Student: The target is a TetR family transcriptional regulator C-terminal domain-containing protein from Bacillales.

Target sequence: MPKIVDHEKRKKQIAEATWTIIVKKGIEGATVRAIAAEAGISLGSLRHYFSSQEELLLYAMDLVKERVSIRINRLLQSKDSPQQISIRILLELIPYDAESQTEMSVWFHFVMNSLPHAQKEEDGIREGIERIMTGLFEGGLLKKEVDVNLEIERLYALVDGLALHAMLHPKRLSKEKIKKVIVHHMNTLFHQPVEEANI

Starting minibinder: SRERLEQARSFLREVKRKVPELSDSARPRFLMYAAYELVQSGDSSDPEWRAVYREFADFLEELARTSDNPAAYLHLKAVLEGVMS

In silico complex, binder last:
């Protein structure tokens, strides 16, 4: 069967319906039948695109990764400074709103089911932080005394701690407070600090 | 609501069963996400939901007692107890 644009659009629609069902009913409610109903297609039509629930879940997880990648690429294409871009990317790693919390929920269910990508791609957060810090170091934007490997681990711990508070205590830790914490932390590492107002 | 509560109890049972399969370094992050899922699906104003959260908190305390790094479990326990209040 030849691949065409309509075929890929249909697969994306089914994957988005899977996302919606996971949000509404959790992974246990994400049956092929429930997803077909959410997508507005027959069960037979859905099975034309995906041969198993596992295949569909993997594709739906790839959709989460694609959405995050699109937001990251938009940041990287901006005219902002590398320091500003790095802070905005770090903020993308913290689930402080409904959309990012939903993306984390899909990721958790992926991990819980021990799908093939889980062990080598645990969360991608550390890899992203390493890429950010390495780029800042290579660009000469960090203070000379900064131990990049140590600061990668410290920043990773900070991002995880902020994620925990954002998920479980959102009223205590606002989006604006999270931004202040990240900007403050990064300014201790930057050769030239950035203004919070520019983030 | 009663169906969601029964699902939450089953979910917590599965989380507890999964933990021994994980390395010590992977457990705190896995449990953080498990707590998030449970809180998002629940209702901290409902005494039966608070009982589920208490059971999870007790499990975290037990893990802390046998861990070389108890702080991660006790921090998550404290955050979860904050949700119950």

Every structure and binding outcome we discuss comes from computation rather than experiment.

In the first trial, how do the binder swaps R29M and A35K change affinity?

Tutor: They are predicted to lower it sharply. R29, on binder helix 2, forms salt bridges with target D123 and D160 and a hydrogen bond to Y156. Methionine cannot replace those, and lysine adds bulk and charge where A35 grazes target L168. Either swap could be responsible, and the variant has no reliable pose to inspect.

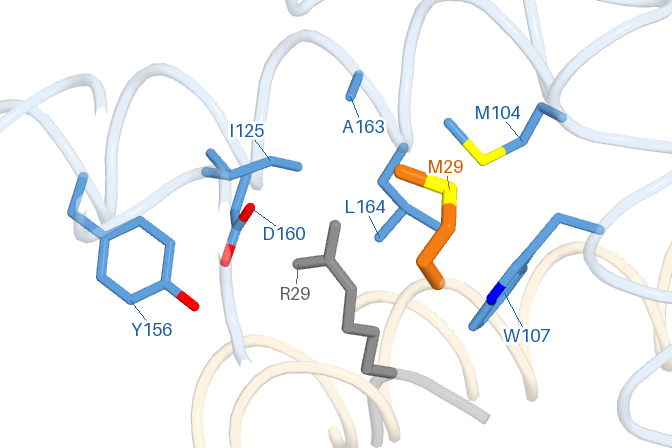
R29M near target Y156 and D160, with the old side chain gray, the new one orange and target residues blue. Here and below, any dashes link polar atoms that lie close in one sampled model; some don't hold up in repeat predictions, and the text doesn't count them.

Student: True or false: the F30L variant binds less tightly than the starting design.

Tutor: True, by prediction. F30 on helix 2 rests against target F108 and M112. The smaller leucine may fill that hydrophobic patch less well, though the variant cannot be placed with confidence.

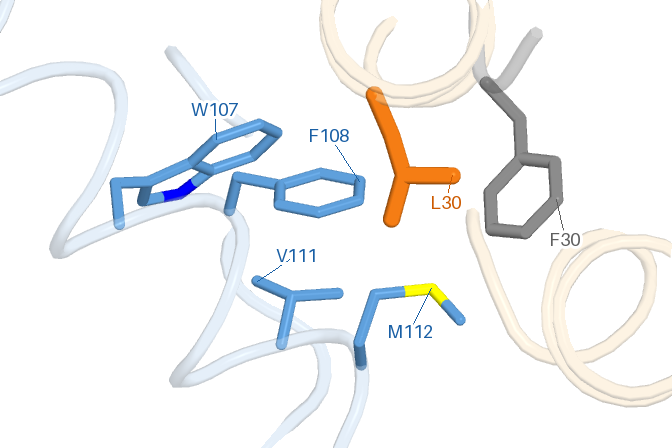
F30L beside target F108 and M112.

Student: If I left Y36W with Q40L off the panel, would I miss a better binder?

Tutor: No, predicted binding declines. On helix 2, Y36 lies against target Q101 and M167, while Q40 just reaches Q101. One swap enlarges a ring and the other removes a polar amide, but without a dependable pose the cause stays open.

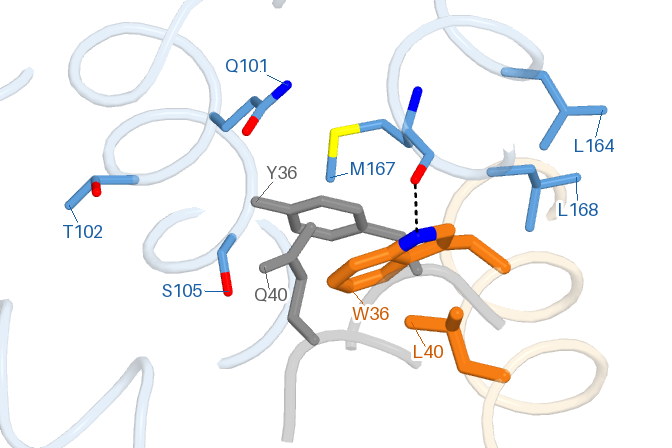
Y36W and Q40L near target Q101, M167 and L168.

Student: Does A34K with H75Y reduce binding?

Tutor: Yes, modelled binding falls steeply. A34 on helix 2 sits against target F108, where a long, charged lysine may not fit. H75 on helix 4 only brushes target L164 and H165. No convincing pose emerges, and the trial doesn't separate the swaps.

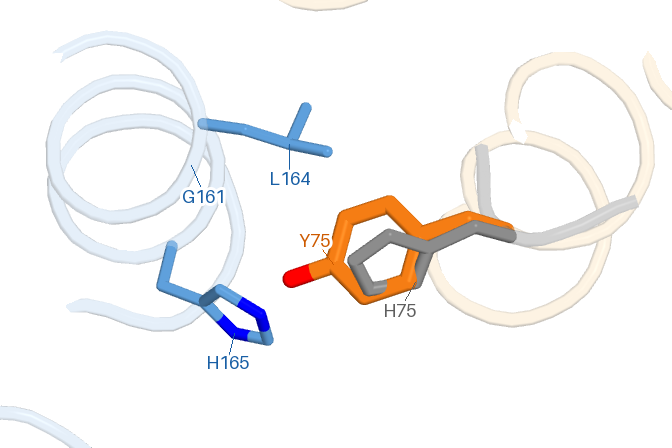
H75Y, laid onto the earlier design's pose, near target L164 and H165.

Student: Consider E14K. Does it raise, lower or preserve binding?

Tutor: It raises predicted binding, making this the best design so far. E14 on helix 1 hardly reaches target M112. Lysine lies against that methionine, forms a salt bridge with target E28 and hydrogen-bonds to N113. Binder K18 also gains a hydrogen bond to the backbone of target V111. A positive charge plausibly suits the neighborhood of E28 better than a negative one.

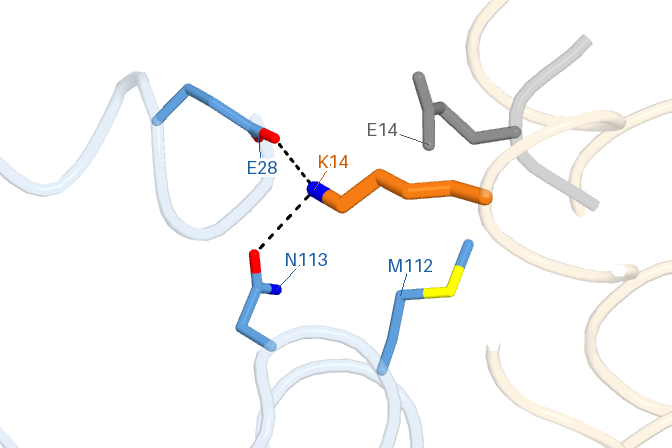
E14K with target E28, M112 and N113.

Student: With K14 carried forward, how would binding shift if the binder took on R29F?

Tutor: It would likely weaken. Here R29 pairs with target D160 and hydrogen-bonds to the backbone of L93. Phenylalanine trades these for hydrophobic contact with target M104, W107 and I125, which apparently doesn't make up the loss.

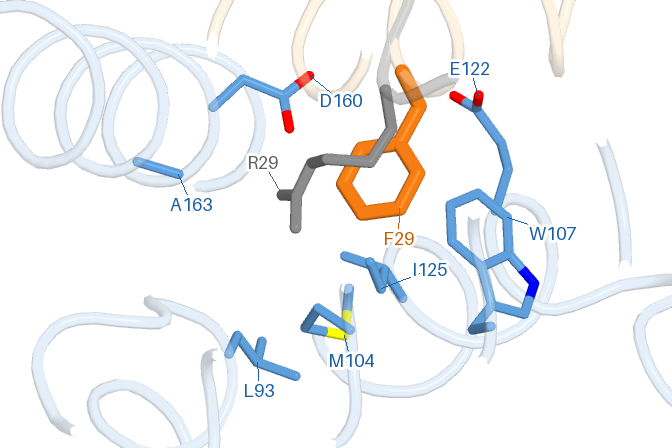
R29F among target L93, M104, W107, I125 and D160.

Student: How do F11Y and V15L together change affinity?

Tutor: They probably leave it unchanged. Both helix 1 positions keep their target partners: F108 and M112 for residue 11, and M112 for residue 15. Binder K14 loses its salt bridge while F30 gains contact with target W107, so that bridge may be dispensable or compensated for.

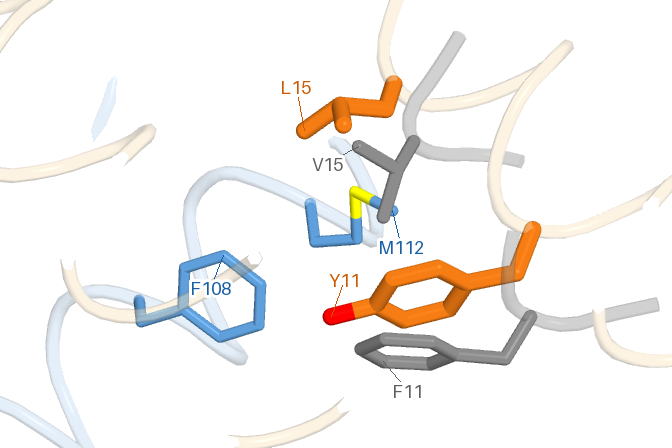
F11Y and V15L beside target F108 and M112.

Student: True or false: the variant with V15I and Y36W binds less tightly than the best design so far.

Tutor: False; predicted binding is roughly equal. Isoleucine still meets target M112, and tryptophan covers target M167 and L168 as tyrosine does. That casts suspicion on Q40L in the earlier pairing, although that variant also lacks K14.

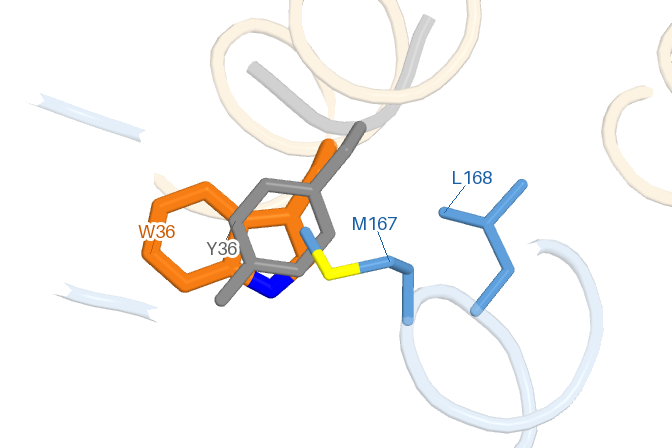
Y36W beside target M167 and L168.

Student: Would skipping S23A with Y36A mean missing a better binder?

Tutor: No, it is expected to bind about the same. Binder loop residue 23 only skims target E122 either way. A36 keeps contact with target M167 but loses L168, which suggests the large ring isn't essential there.

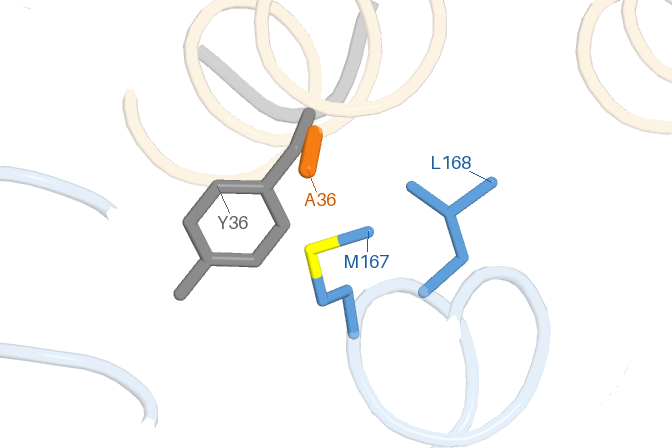
Y36A beside target M167 and L168.

Student: Does V15I alone reduce binding?

Tutor: No, computed binding holds. Isoleucine makes less contact with target M112 than valine does, and binder K18 takes over from K14 against that methionine. This position seems to tolerate similar hydrophobic side chains.

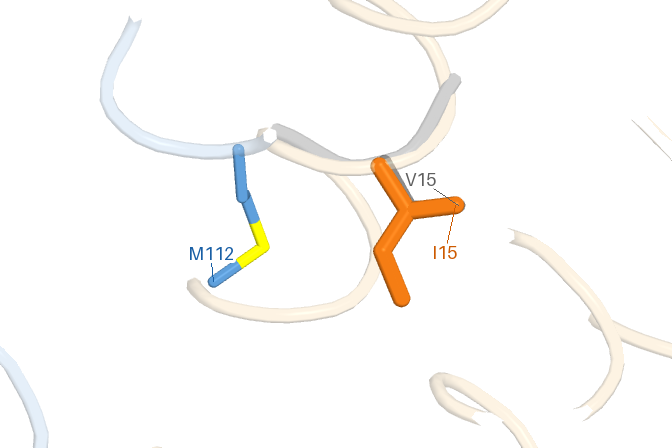
V15I beside target M112.

Student: Consider K14E with E37L. Does the pair raise, lower or preserve binding?

Tutor: It preserves predicted binding. Going back to glutamate loses the links to target E28 and N113, while residue 37 on helix 2 stays against target F108. Since E14K helps on its own, leucine may offset the reversal by suiting that aromatic neighbor, but L37 is never tried separately. The best design so far keeps K14 and E37.

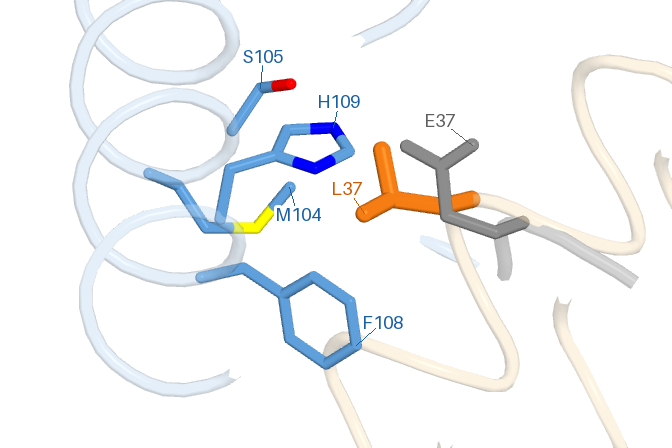
E37L near target S105, F108 and H109.

Student: How would binding shift with K18R and M32A?

Tutor: It would probably stay level. Arginine on helix 1 retains lysine's hydrogen bonds to target S114 and the V111 backbone. Alanine on helix 2 keeps target L164 but loses A163. Gains elsewhere, including a hydrogen bond from binder Y33 to target S105, may balance the losses.

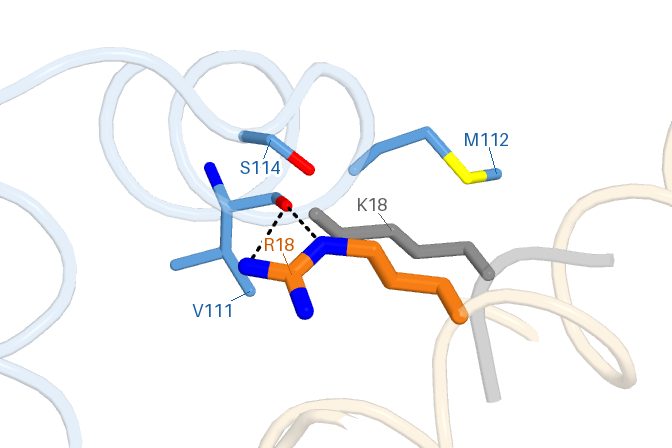
K18R with target V111, M112 and S114.

Student: How do L22H and M32W change affinity?

Tutor: They are predicted to lower it. Binder loop residue 22 stays at the fringe of target V111. Tryptophan keeps target A163 and L164 and adds M167, but binder K18 loses its hold on V111, including the backbone hydrogen bond. Either the bulkier ring or the more polar loop residue might disturb the fit.

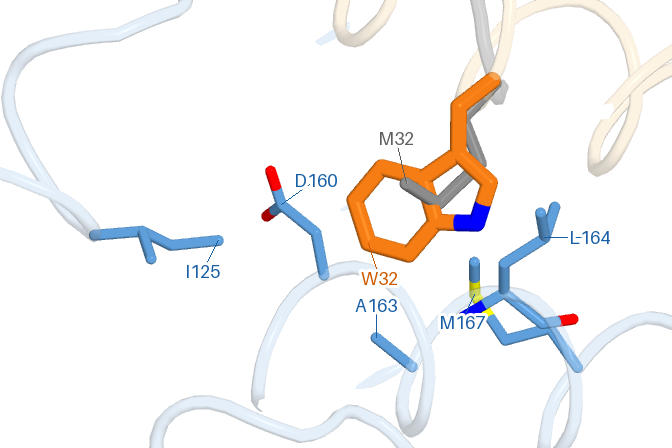
M32W near target A163, L164 and M167.

Student: True or false: F30M binds less tightly than the best design so far.

Tutor: True, the prediction is weaker binding. Methionine keeps target F108, V111 and M112 and even reaches W107. However, binder F11 and K14 lose M112, and K18 loses its backbone hydrogen bond. As leucine also fares worse here, the rigid aromatic ring may help seat the neighboring helix 1.

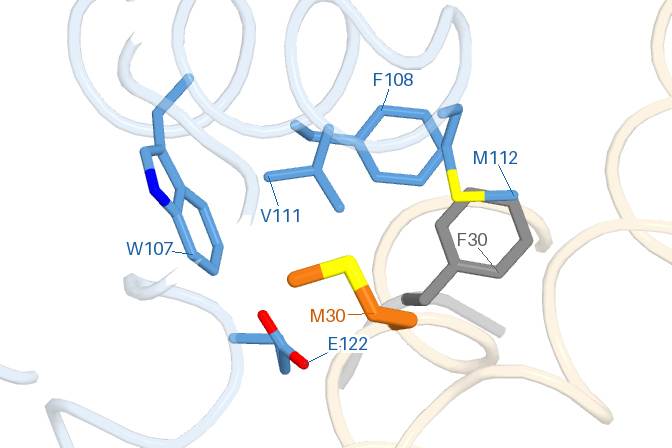
F30M among target W107, F108, V111 and M112.

Student: If I passed over V15K with K18E, would I miss a better binder?

Tutor: No, predicted binding drops a long way. V15K puts a charge where valine meets target M112. K18E removes the group that donates hydrogen bonds to target V111 and S114. Both are plausible costs, but there is no trustworthy pose to tell them apart.

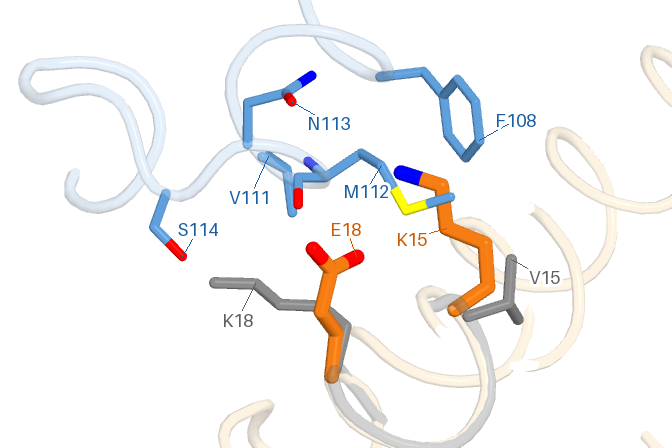
V15K and K18E, laid onto the earlier design's pose, near target V111, M112 and S114.

Student: Does A26R with L76Q reduce binding?

Tutor: No, it increases predicted binding, and both swaps join K14 in the best design so far. A26 on helix 2 scarcely reaches target E122 and D123, whereas the longer arginine hydrogen-bonds to the backbone of target Q119. Residue 76 on helix 4 contacts target L164 before and after. The new bond may help, but neither swap can be credited alone.

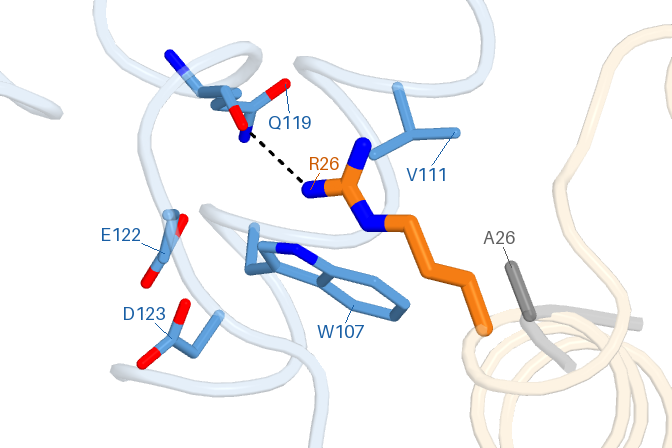
A26R near target Q119, E122 and D123.

Student: Consider adding A35L and Y36K. Do they raise, lower or preserve binding?

Tutor: They raise predicted binding greatly, and both are kept. On helix 2, A35 has no steady target contact, and leucine only grazes target L164. K36 retains target M167 but gives up L168. Meanwhile, binder R26 loses its bond to target Q119, and binder Q76 and V79 lose contact with L164. These contacts don't explain so large a gain.

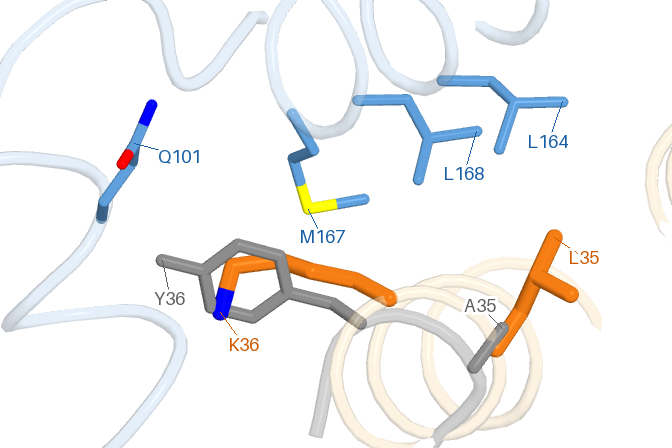
A35L and Y36K near target L164, M167 and L168.

Student: Which design comes out best overall?

Tutor: The one carrying E14K, A26R, A35L, Y36K and L76Q. It is predicted to bind far better than the start, with a confidently modelled interface.

Its sequence: SRERLEQARSFLRKVKRKVPELSDSRRPRFLMYALKELVQSGDSSDPEWRAVYREFADFLEELARTSDNPAAYLHQKAVLEGVMS

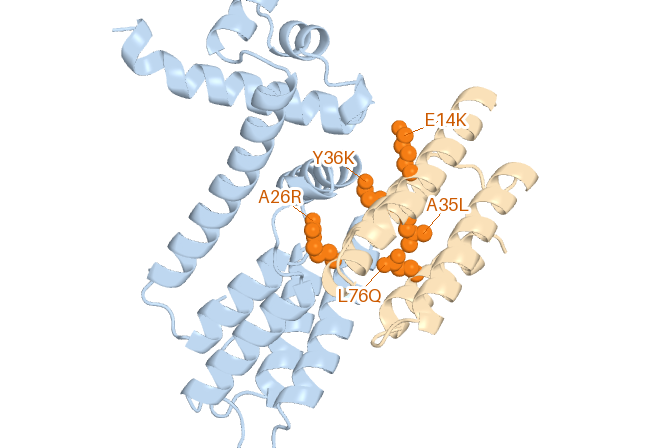
The whole final complex, with the target pale blue, the binder pale orange and side chains that differ from the start as orange spheres.

Student: What does this target want from a binder?

Tutor: The predictions favor hydrophobic cover for target F108, V111 and M112, supplied by binder F11, V15, L22, F30, Y33 and A34. Position 30 does better with phenylalanine than with leucine or methionine, while 11 and 15 accept conservative swaps. Binder M32, K36, V39 and H75 cover a second patch around target L164, M167 and L168, with no apparent need for a ring at 36.

They also favor positive side chains at particular binder positions: arginine at 29 facing target D160, lysine or arginine at 18 by the target V111 backbone, and, less strictly, lysine at 14 near target E28. Binder R26 with Q76, and especially L35 with K36, are favored as pairs.

They argue against replacing R29 with a hydrophobic residue. Lysine at 15, 34 or 35, glutamate at 18, histidine at 22, tryptophan at 32, leucine at 40 and tyrosine at 75 also call for caution, though each appears only alongside another swap.